Substitutions in a minibinder directed against an SCP2 domain-containing protein

The target was a protein containing an SCP2 (sterol carrier protein 2) domain.

Target sequence: MSAKELLGQIVGRANGNEAVKKDLTGFNKVFQFKVSDSSPFYVAIENGSVALKDGDAPSPSATITGTDAVLSDMFSGKLDPIKAFMAGQIKVSGDVFSTQKLTGVISKLRA

The site comprised helical residues Ile82, Lys83, Phe85, Met86, Ala87, Val96, Phe97 and Gln100, strand residues Val92 and Ser93, and loop residues Asp80, Gly88, Gly94 and Asp95. A 70-residue minibinder faced it with its second and third helices.

Starting binder sequence: SEEEEAERIARRFSSLEDLMRVHERLLEEKAREWRREGGRRGETEEEMYRLMRLYERVYRRLEERLEREQ

Folding the sequences together gives this model.
């Protein structure tokens, strides 16, 4: 399953979870994923709603760059994002603090 | 305490953008140090997690202050 497909499942769960939607109210951020061996996509969070979109966002809050395999392992819980960052498997630029909150939300919603 | 340290650091910044740039640089520097040491568990890895927790608190404090000043 691709990183985009896995994240799509997590996004669907976020939109169906009232506690998560409440936690995300006021957390209005855009996370760009640049996939070195596949097409880019981004996640837009606004007013508690989460959208997954194809391509590049015009003004992302943060950009995460990595291979599809690394991102898939991160979203499925097989790879700790902090360890991936330290090992150079992903690059993170922009609002790194916001990516930490996104990581926590993904963890809560992972199957 | 981490709360007192976070308050001291937050006072050094007047914009969230500047804070985020400093935080990004610190994390990259620590990650490079960790890799130079062979990527082992130890003090450098523990300090990375501490910096992440600390700067989350710094960000919240600065954000609250800037909102009050608007």
């Amino acid at each position: 399953m691709s990183a985009k497909e896995l994240l799509g499942q997590i996004v669907g769960r976020a939109n169906g979870n009232e506690a998560v939607k409440k936690d995300l109210t006021g957390f209005n951020k855009v996370f760009q994923f640049k996939v070195s061996d596949s097409s880019p996509f981004y996640v837009a969070i606004e007013n508690g709603s989460v959208a997954l979109k194809d391509g590049d966002a015009p003004s992302p809050s943060a950009t995460i760059t990595g291979t599809d395999a690394v991102l898939s392992d991160m979203f499925s819980g097989k790879l700790d994002p902090i360890k991936a960052f330290m090992a150079g498997q992903i690059k993170v630029s922009g609002d790194v603090f916001s990516t930490q909150k996104l990581t926590g939300v993904i963890s809560k919603l992972r199957a | 305490s981490e709360e007192e340290e976070a308050e001291r650091i937050a006072r050094r910044f007047s914009s969230l953008e500047d804070l985020m740039r400093v935080h990004e640089r610190l994390l990259e520097e620590k990650a490079r140090e960790w890799r130079r040491e062979g990527g082992r568990r130890g003090e450098t890895e523990e300090e990375m997690y501490r910096l992440m927790r600390l700067y989350e608190r710094v960000y919240r404090r600065l954000e609250e202050r800037l909102e009050r000043e608007q």

All structures and effects on binding were computed, not measured. Each mutant was built on the current lead, initially the starting design, and compared with it. Numbered residues belong to the binder unless assigned to the target.

1. In the Glu45Asp + Tyr59Ile mutant, predicted recognition of the target was poorer. In helix 3, Glu45 had formed a salt bridge with target Lys83, and Tyr59 had packed against target Phe97. No reliable pose emerged, so the shortened acid and the lost ring could not be assessed separately.

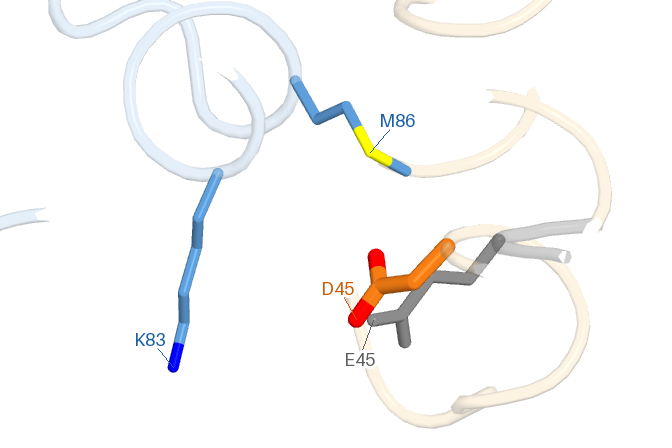
Glu45Asp beside target Lys83 and Met86, with the old side chain gray, the new one orange and target residues blue. Dashes in these pictures mark polar contacts in a single prediction; the text counts only contacts that most of the models share.

2. The Leu27Ile + Glu28Ser mutant was predicted to engage the target about as strongly as the current lead did. In helix 2, Ile27 preserved leucine's packing on target Phe85, while Ser28 gave up only marginal contact with target Phe85 and Val92. Elsewhere, Tyr49 gained packing on target Asp80 and Met20 lost it on target Asp95. Neither substitution was retained.

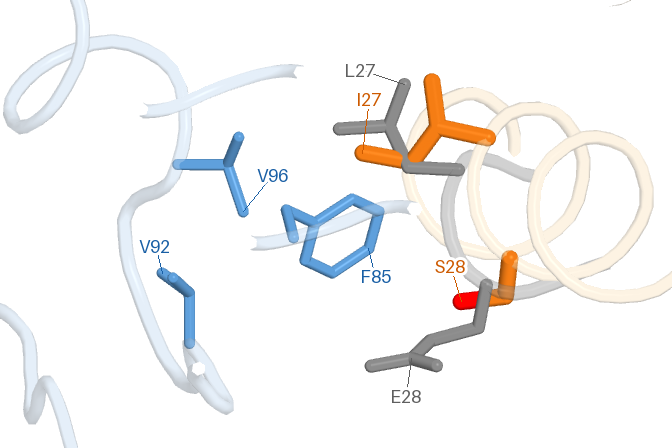
Leu27Ile + Glu28Ser near target Phe85, Val92 and Val96.

3. The Met20Ile + Ala31Val mutant showed poorer predicted binding. In helix 2, Met20 had rested on target Asp95 and Ala31 on target Met86. The new complex could not be modelled with confidence. Both replacements were β-branched, which may have suited the helix or these contacts poorly.

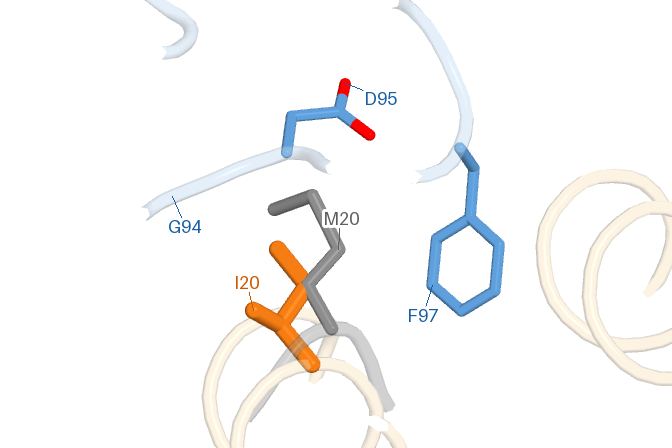
Met20Ile near target Gly94, Asp95 and Phe97.

4. Relative to the current lead, Leu27Phe + Trp34Gln weakened the predicted interaction. Leu27 had packed on target Phe85, and Trp34, further along helix 2, had covered target Met86 and Ala87. No dependable pose remained. Crowding by phenylalanine and loss of the broad nonpolar indole were both plausible causes.

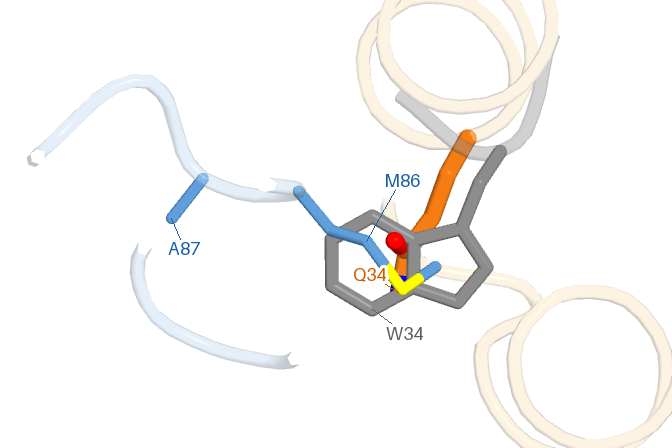
Trp34Gln beside target Met86 and Ala87.

5. When Glu24Phe + Ala31Ile was introduced, modelled binding declined. Glu24, in helix 2, had lain against target Ser93, and the mutant's placement was uncertain. As in mutant 3, a larger residue had replaced Ala31, suggesting little room beside target Met86, although Phe24 may also have contributed.

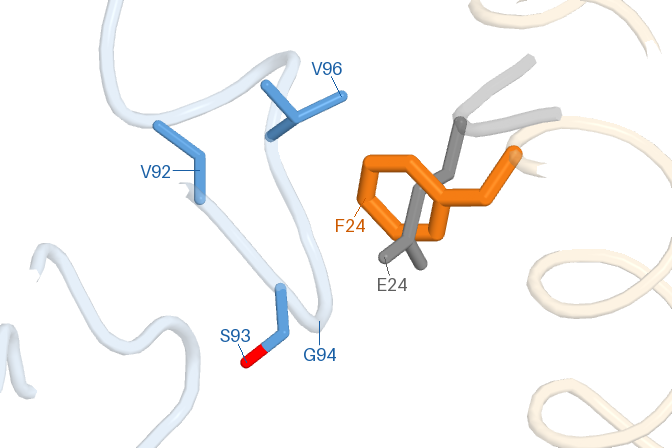
Glu24Phe near target Val92, Ser93, Gly94 and Val96.

6. With Glu24His + Tyr59Val, binding was expected to stay roughly level with the current lead. Position 24 exchanged its contact with target Ser93 for one with target Val96, and Val59 still reached target Phe97, suggesting that a ring was dispensable there. Tyr49 gained packing on target Asp80, while Arg35 lost it on target Met86. The starting design remained the current lead.

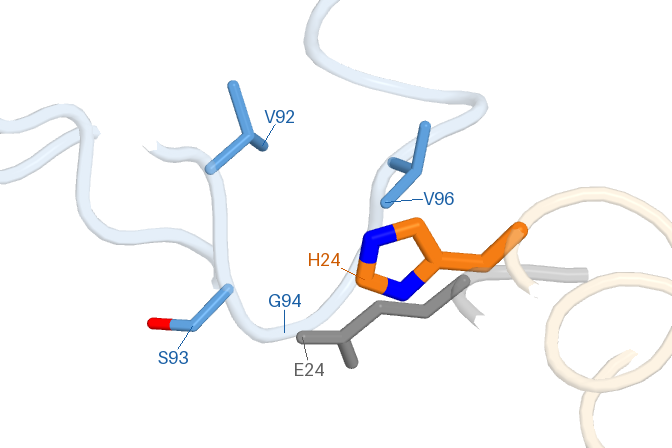
Glu24His near target Val92, Ser93, Gly94 and Val96.

7. In the Glu28Lys + Met48His mutant, computed recognition of the target was poorer. Glu28 had only grazed the target, whereas Met48, in helix 3, had packed on target Phe85 and Met86. No convincing pose was obtained. Polar histidine may have matched that hydrophobic patch badly, but the charge reversal at position 28 was not tested alone.

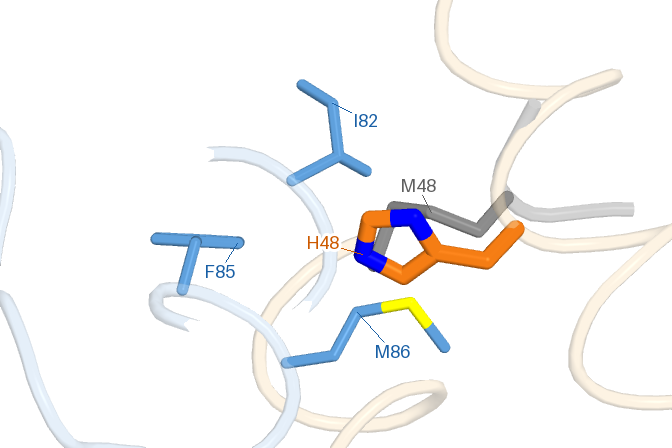
Met48His facing target Ile82, Phe85 and Met86.

8. The Met48Phe + Tyr55Trp mutant was predicted to engage the target more strongly than the current lead did. Phe48 kept methionine's contacts with target Phe85 and Met86 and also reached target Ile82. Further along helix 3, Trp55 packed on target Phe97, where tyrosine had made no stable contact, and Leu19 gained the same partner. Broader nonpolar coverage probably explained the gain, and the pair was carried forward in the new current lead.

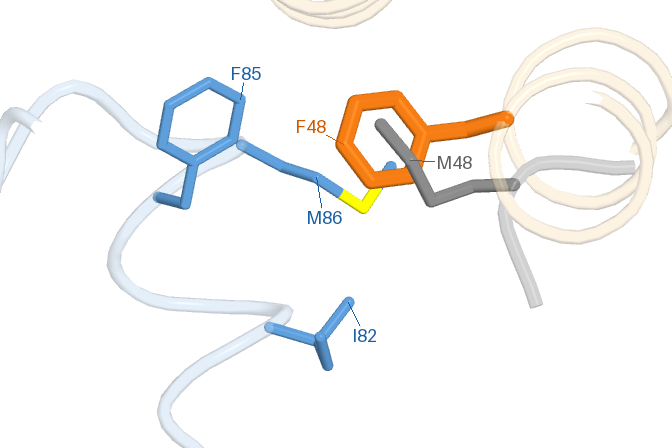
Met48Phe facing target Ile82, Phe85 and Met86.

9. The Glu28Leu + Phe48Pro mutant showed much poorer predicted binding. Glu28 had merely brushed target Phe85, but Phe48 had spanned target Ile82, Phe85 and Met86. The model gave no trustworthy pose. Proline removed that ring and, lacking a backbone amide hydrogen, probably disturbed helix 3.

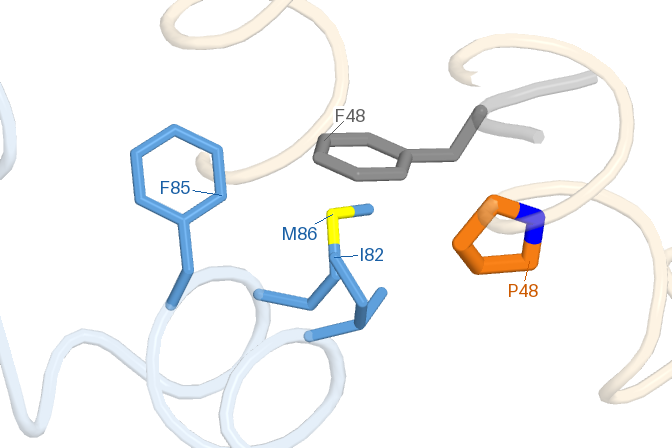
Phe48Pro facing target Ile82, Phe85 and Met86.

10. Relative to the current lead, Met52Trp + Glu56Tyr made the computed interaction weaker. In helix 3, Trp52 packed on target Val96 and Gln100 and hydrogen-bonded to the latter, but lost methionine's contact with target Ile82. Tyr56 packed on target Phe97, which glutamate had only skimmed. The added contacts may not have compensated for leaving target Ile82.

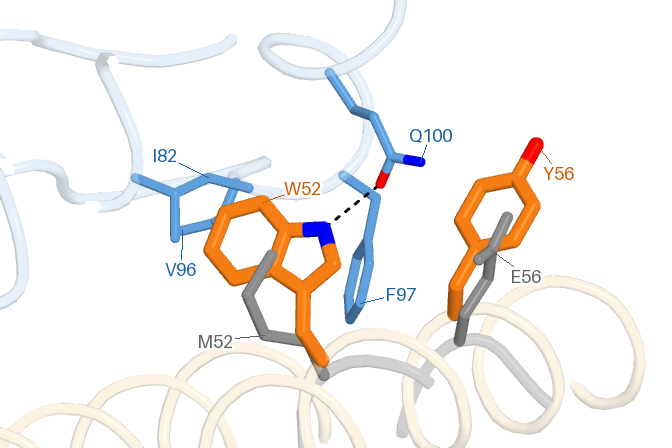
Met52Trp + Glu56Tyr among target Ile82, Val96, Phe97 and Gln100.

11. When Leu27Met + Glu45Asp was introduced, predicted binding declined. Met27 still met target Phe85, and Asp45 kept the salt bridge to target Lys83 but lacked glutamate's packing on target Met86. Leu19 left target Phe97, although Ala31 gained contact with target Phe85 and Tyr49 hydrogen-bonded to target Asp80. Side-chain length at position 45 may therefore have mattered alongside charge.

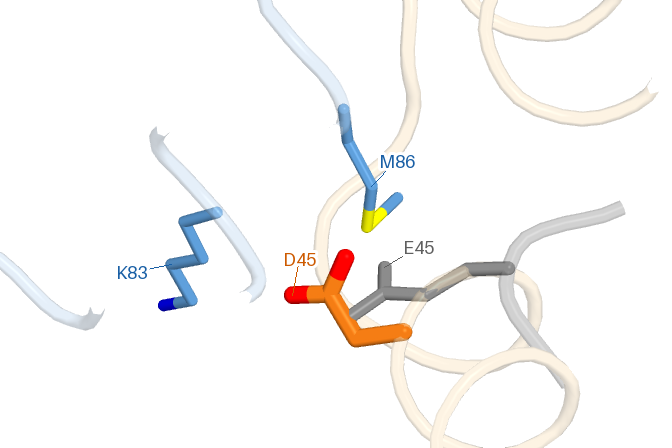
Glu45Asp beside target Lys83 and Met86.

12. With Glu28Gln + Glu45Leu, binding was expected to decrease. Gln28, like glutamate, scarcely reached target Phe85. Leu45 kept the packing on target Met86 but could not form the salt bridge to target Lys83. Leu19 again left target Phe97. Relief of a like-charge approach between Arg41 and target Lys83 apparently did not offset these losses.

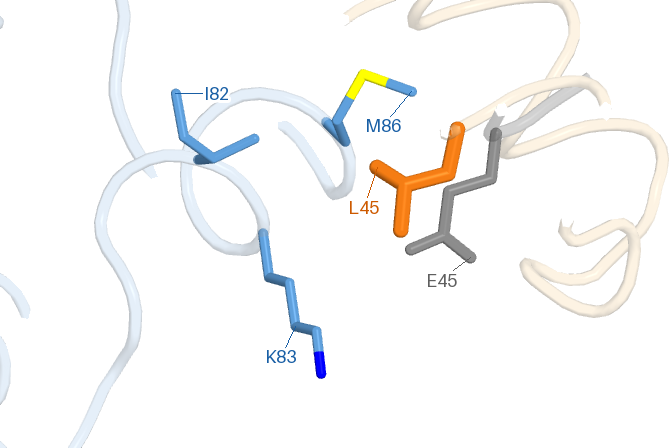
Glu45Leu near target Ile82, Lys83 and Met86.

13. In the Arg35Trp + Tyr49Met mutant, predicted recognition of the target was far poorer. Arg35, in helix 2, had hydrogen-bonded to the backbone of target Met86 and packed on target Met86 and Ala87. Tyr49 had rested on target Ile82. No reliable pose was found, and loss of either arginine's polar anchor or tyrosine's ring could have been responsible.

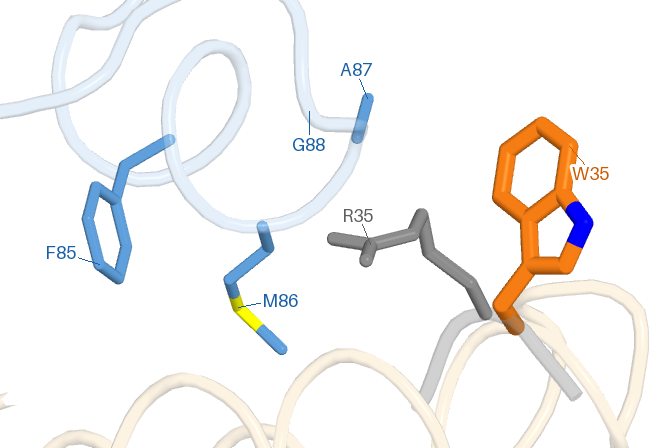
Arg35Trp near target Phe85, Met86, Ala87 and Gly88.

14. The Glu45Thr + Tyr49Phe mutant was predicted to engage the target less strongly than the current lead did. Phe49 preserved the packing on target Ile82, but short, neutral Thr45 held neither target Lys83 nor Met86, making it the likelier cause. Leu19 also lost target Phe97, and Met52 lost target Ile82.

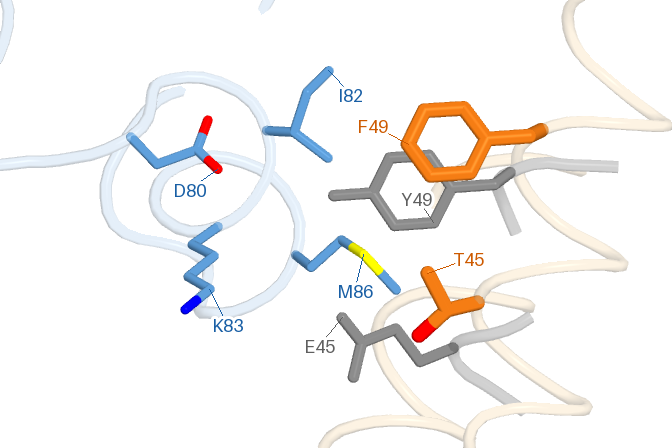
Glu45Thr + Tyr49Phe near target Asp80, Ile82, Lys83 and Met86.

15. The Glu24Leu + Glu56His mutant showed much better predicted binding. Glu24 had packed only on target Ser93, whereas Leu24 also reached target Phe85 and Val92, and Glu28 now settled against target Phe85. His56, like glutamate, stayed at the fringe of target Phe97 and Gln100. The contacts pointed to leucine filling a nonpolar patch, although neither substitution was tested alone. Both were carried forward in the new current lead.

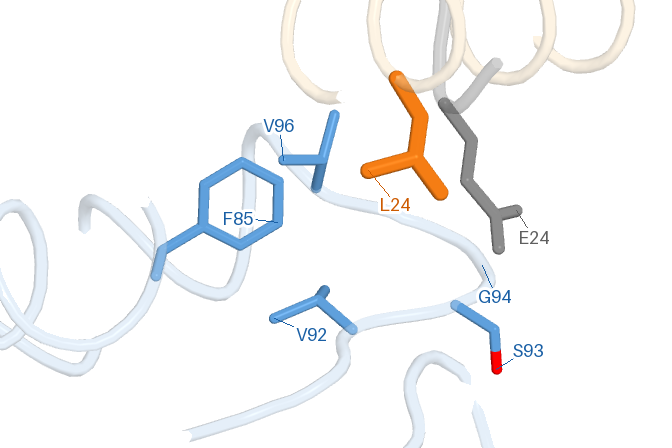
Glu24Leu near target Phe85, Val92, Ser93 and Val96.

16. Relative to the current lead, Gly39Gln + Arg41Ser left the predicted interaction about the same. Both positions lay in the loop between helices 2 and 3 and had lacked stable target contacts. Gln39 just grazed target Ala87, Ser41 stayed clear, and His56 gained packing on target Phe97. Their peripheral location probably explained the tolerance, and neither was kept.

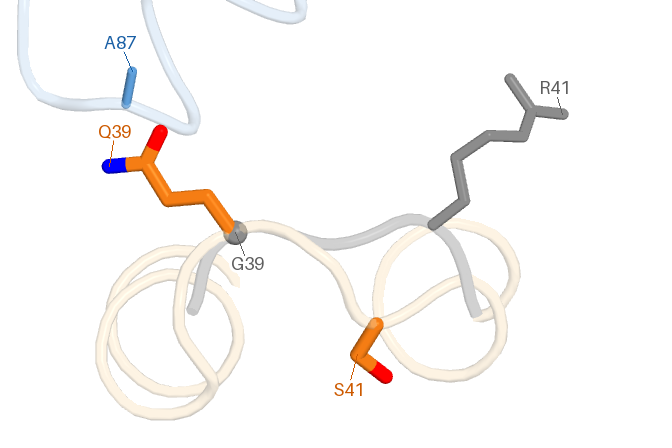
Gly39Gln + Arg41Ser near target Ala87.

17. When Leu27Ile + Glu45Ile was introduced, modelled binding declined sharply. Ile27 retained target Phe85, while Ile45 packed on target Lys83 without glutamate's salt bridge or its contact with target Met86. Leu19 and Trp55 lost target Phe97 as His56 gained it, and Met52 lost target Ile82. Because Ile27 had been tolerated in mutant 2, albeit on an earlier background, Ile45 was the likelier cause.

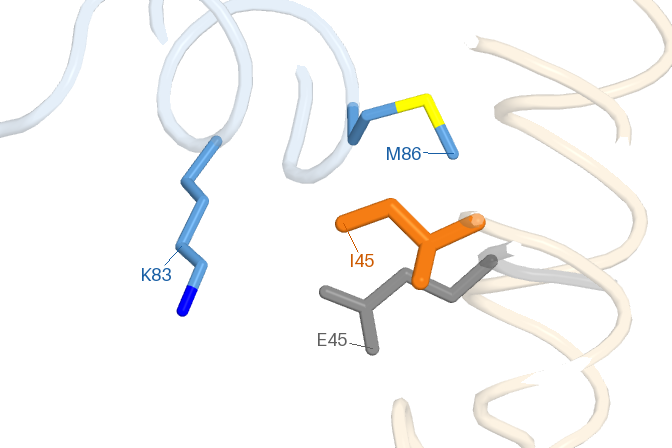
Glu45Ile beside target Lys83 and Met86.

18. With Met20Asn + Gly42Pro, binding was expected to decrease. Asn20 kept methionine's contacts with target Asp95 and Phe97 and added a hydrogen bond to the backbone of target Val96, but Leu24 lost target Val92. Loop position 42 made no stable contact before or after. The contacts did not clearly explain the decline.

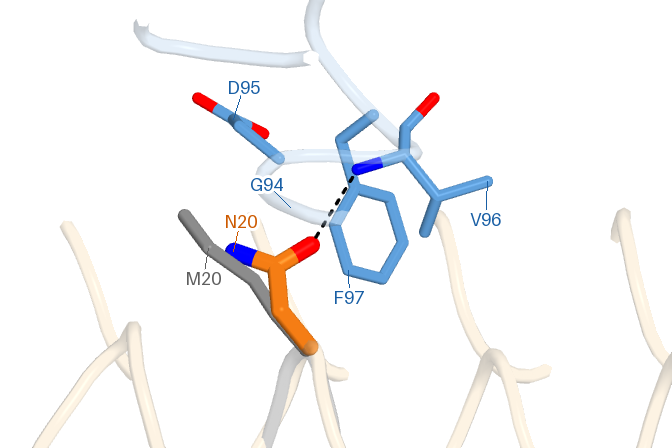
Met20Asn near target Gly94, Asp95, Val96 and Phe97.

The best design overall was mutant 15, which carried Glu24Leu + Met48Phe + Tyr55Trp + Glu56His. It had a confidently modelled interface and was predicted to bind far better than the starting design.

Final binder sequence: SEEEEAERIARRFSSLEDLMRVHLRLLEEKAREWRREGGRRGETEEEFYRLMRLWHRVYRRLEERLEREQ

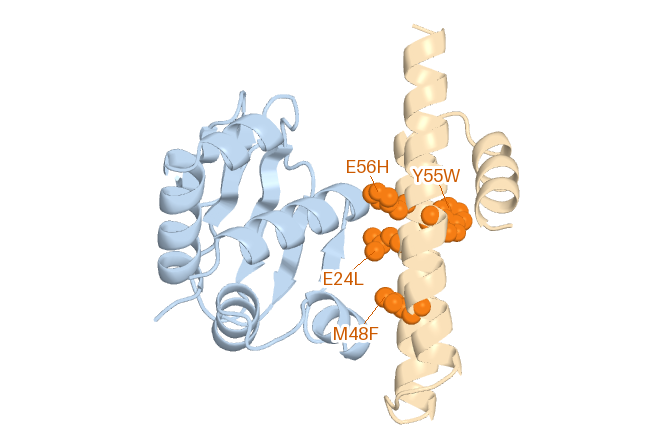
The final complex, with the target pale blue, the binder pale orange and side chains differing from the start shown as orange spheres.

The predictions, all from paired substitutions, favored broad nonpolar coverage of this target. Phe48 spanned target Ile82, Phe85 and Met86, supported by Leu27, Ala31, Trp34, Tyr49 and Met52, while Leu24 bridged target Phe85, Val92 and Ser93. Trp55 packed on target Phe97 together with Leu19, Met20, His23 and Tyr59. The favored polar anchors were Arg35, bonded to the backbone of target Met86, and Glu45, long enough to pair with target Lys83 while packing on target Met86.

The predictions disfavored every mutant that replaced Glu45 or Met20, enlarged Ala31, or put histidine or proline at position 48. Mutants that removed Trp34 or Arg35, or placed bulky rings at both 52 and 56, also fared worse. Loop positions 39 and 41 appeared tolerant, and added hydrogen bonds did not by themselves ensure better predicted binding.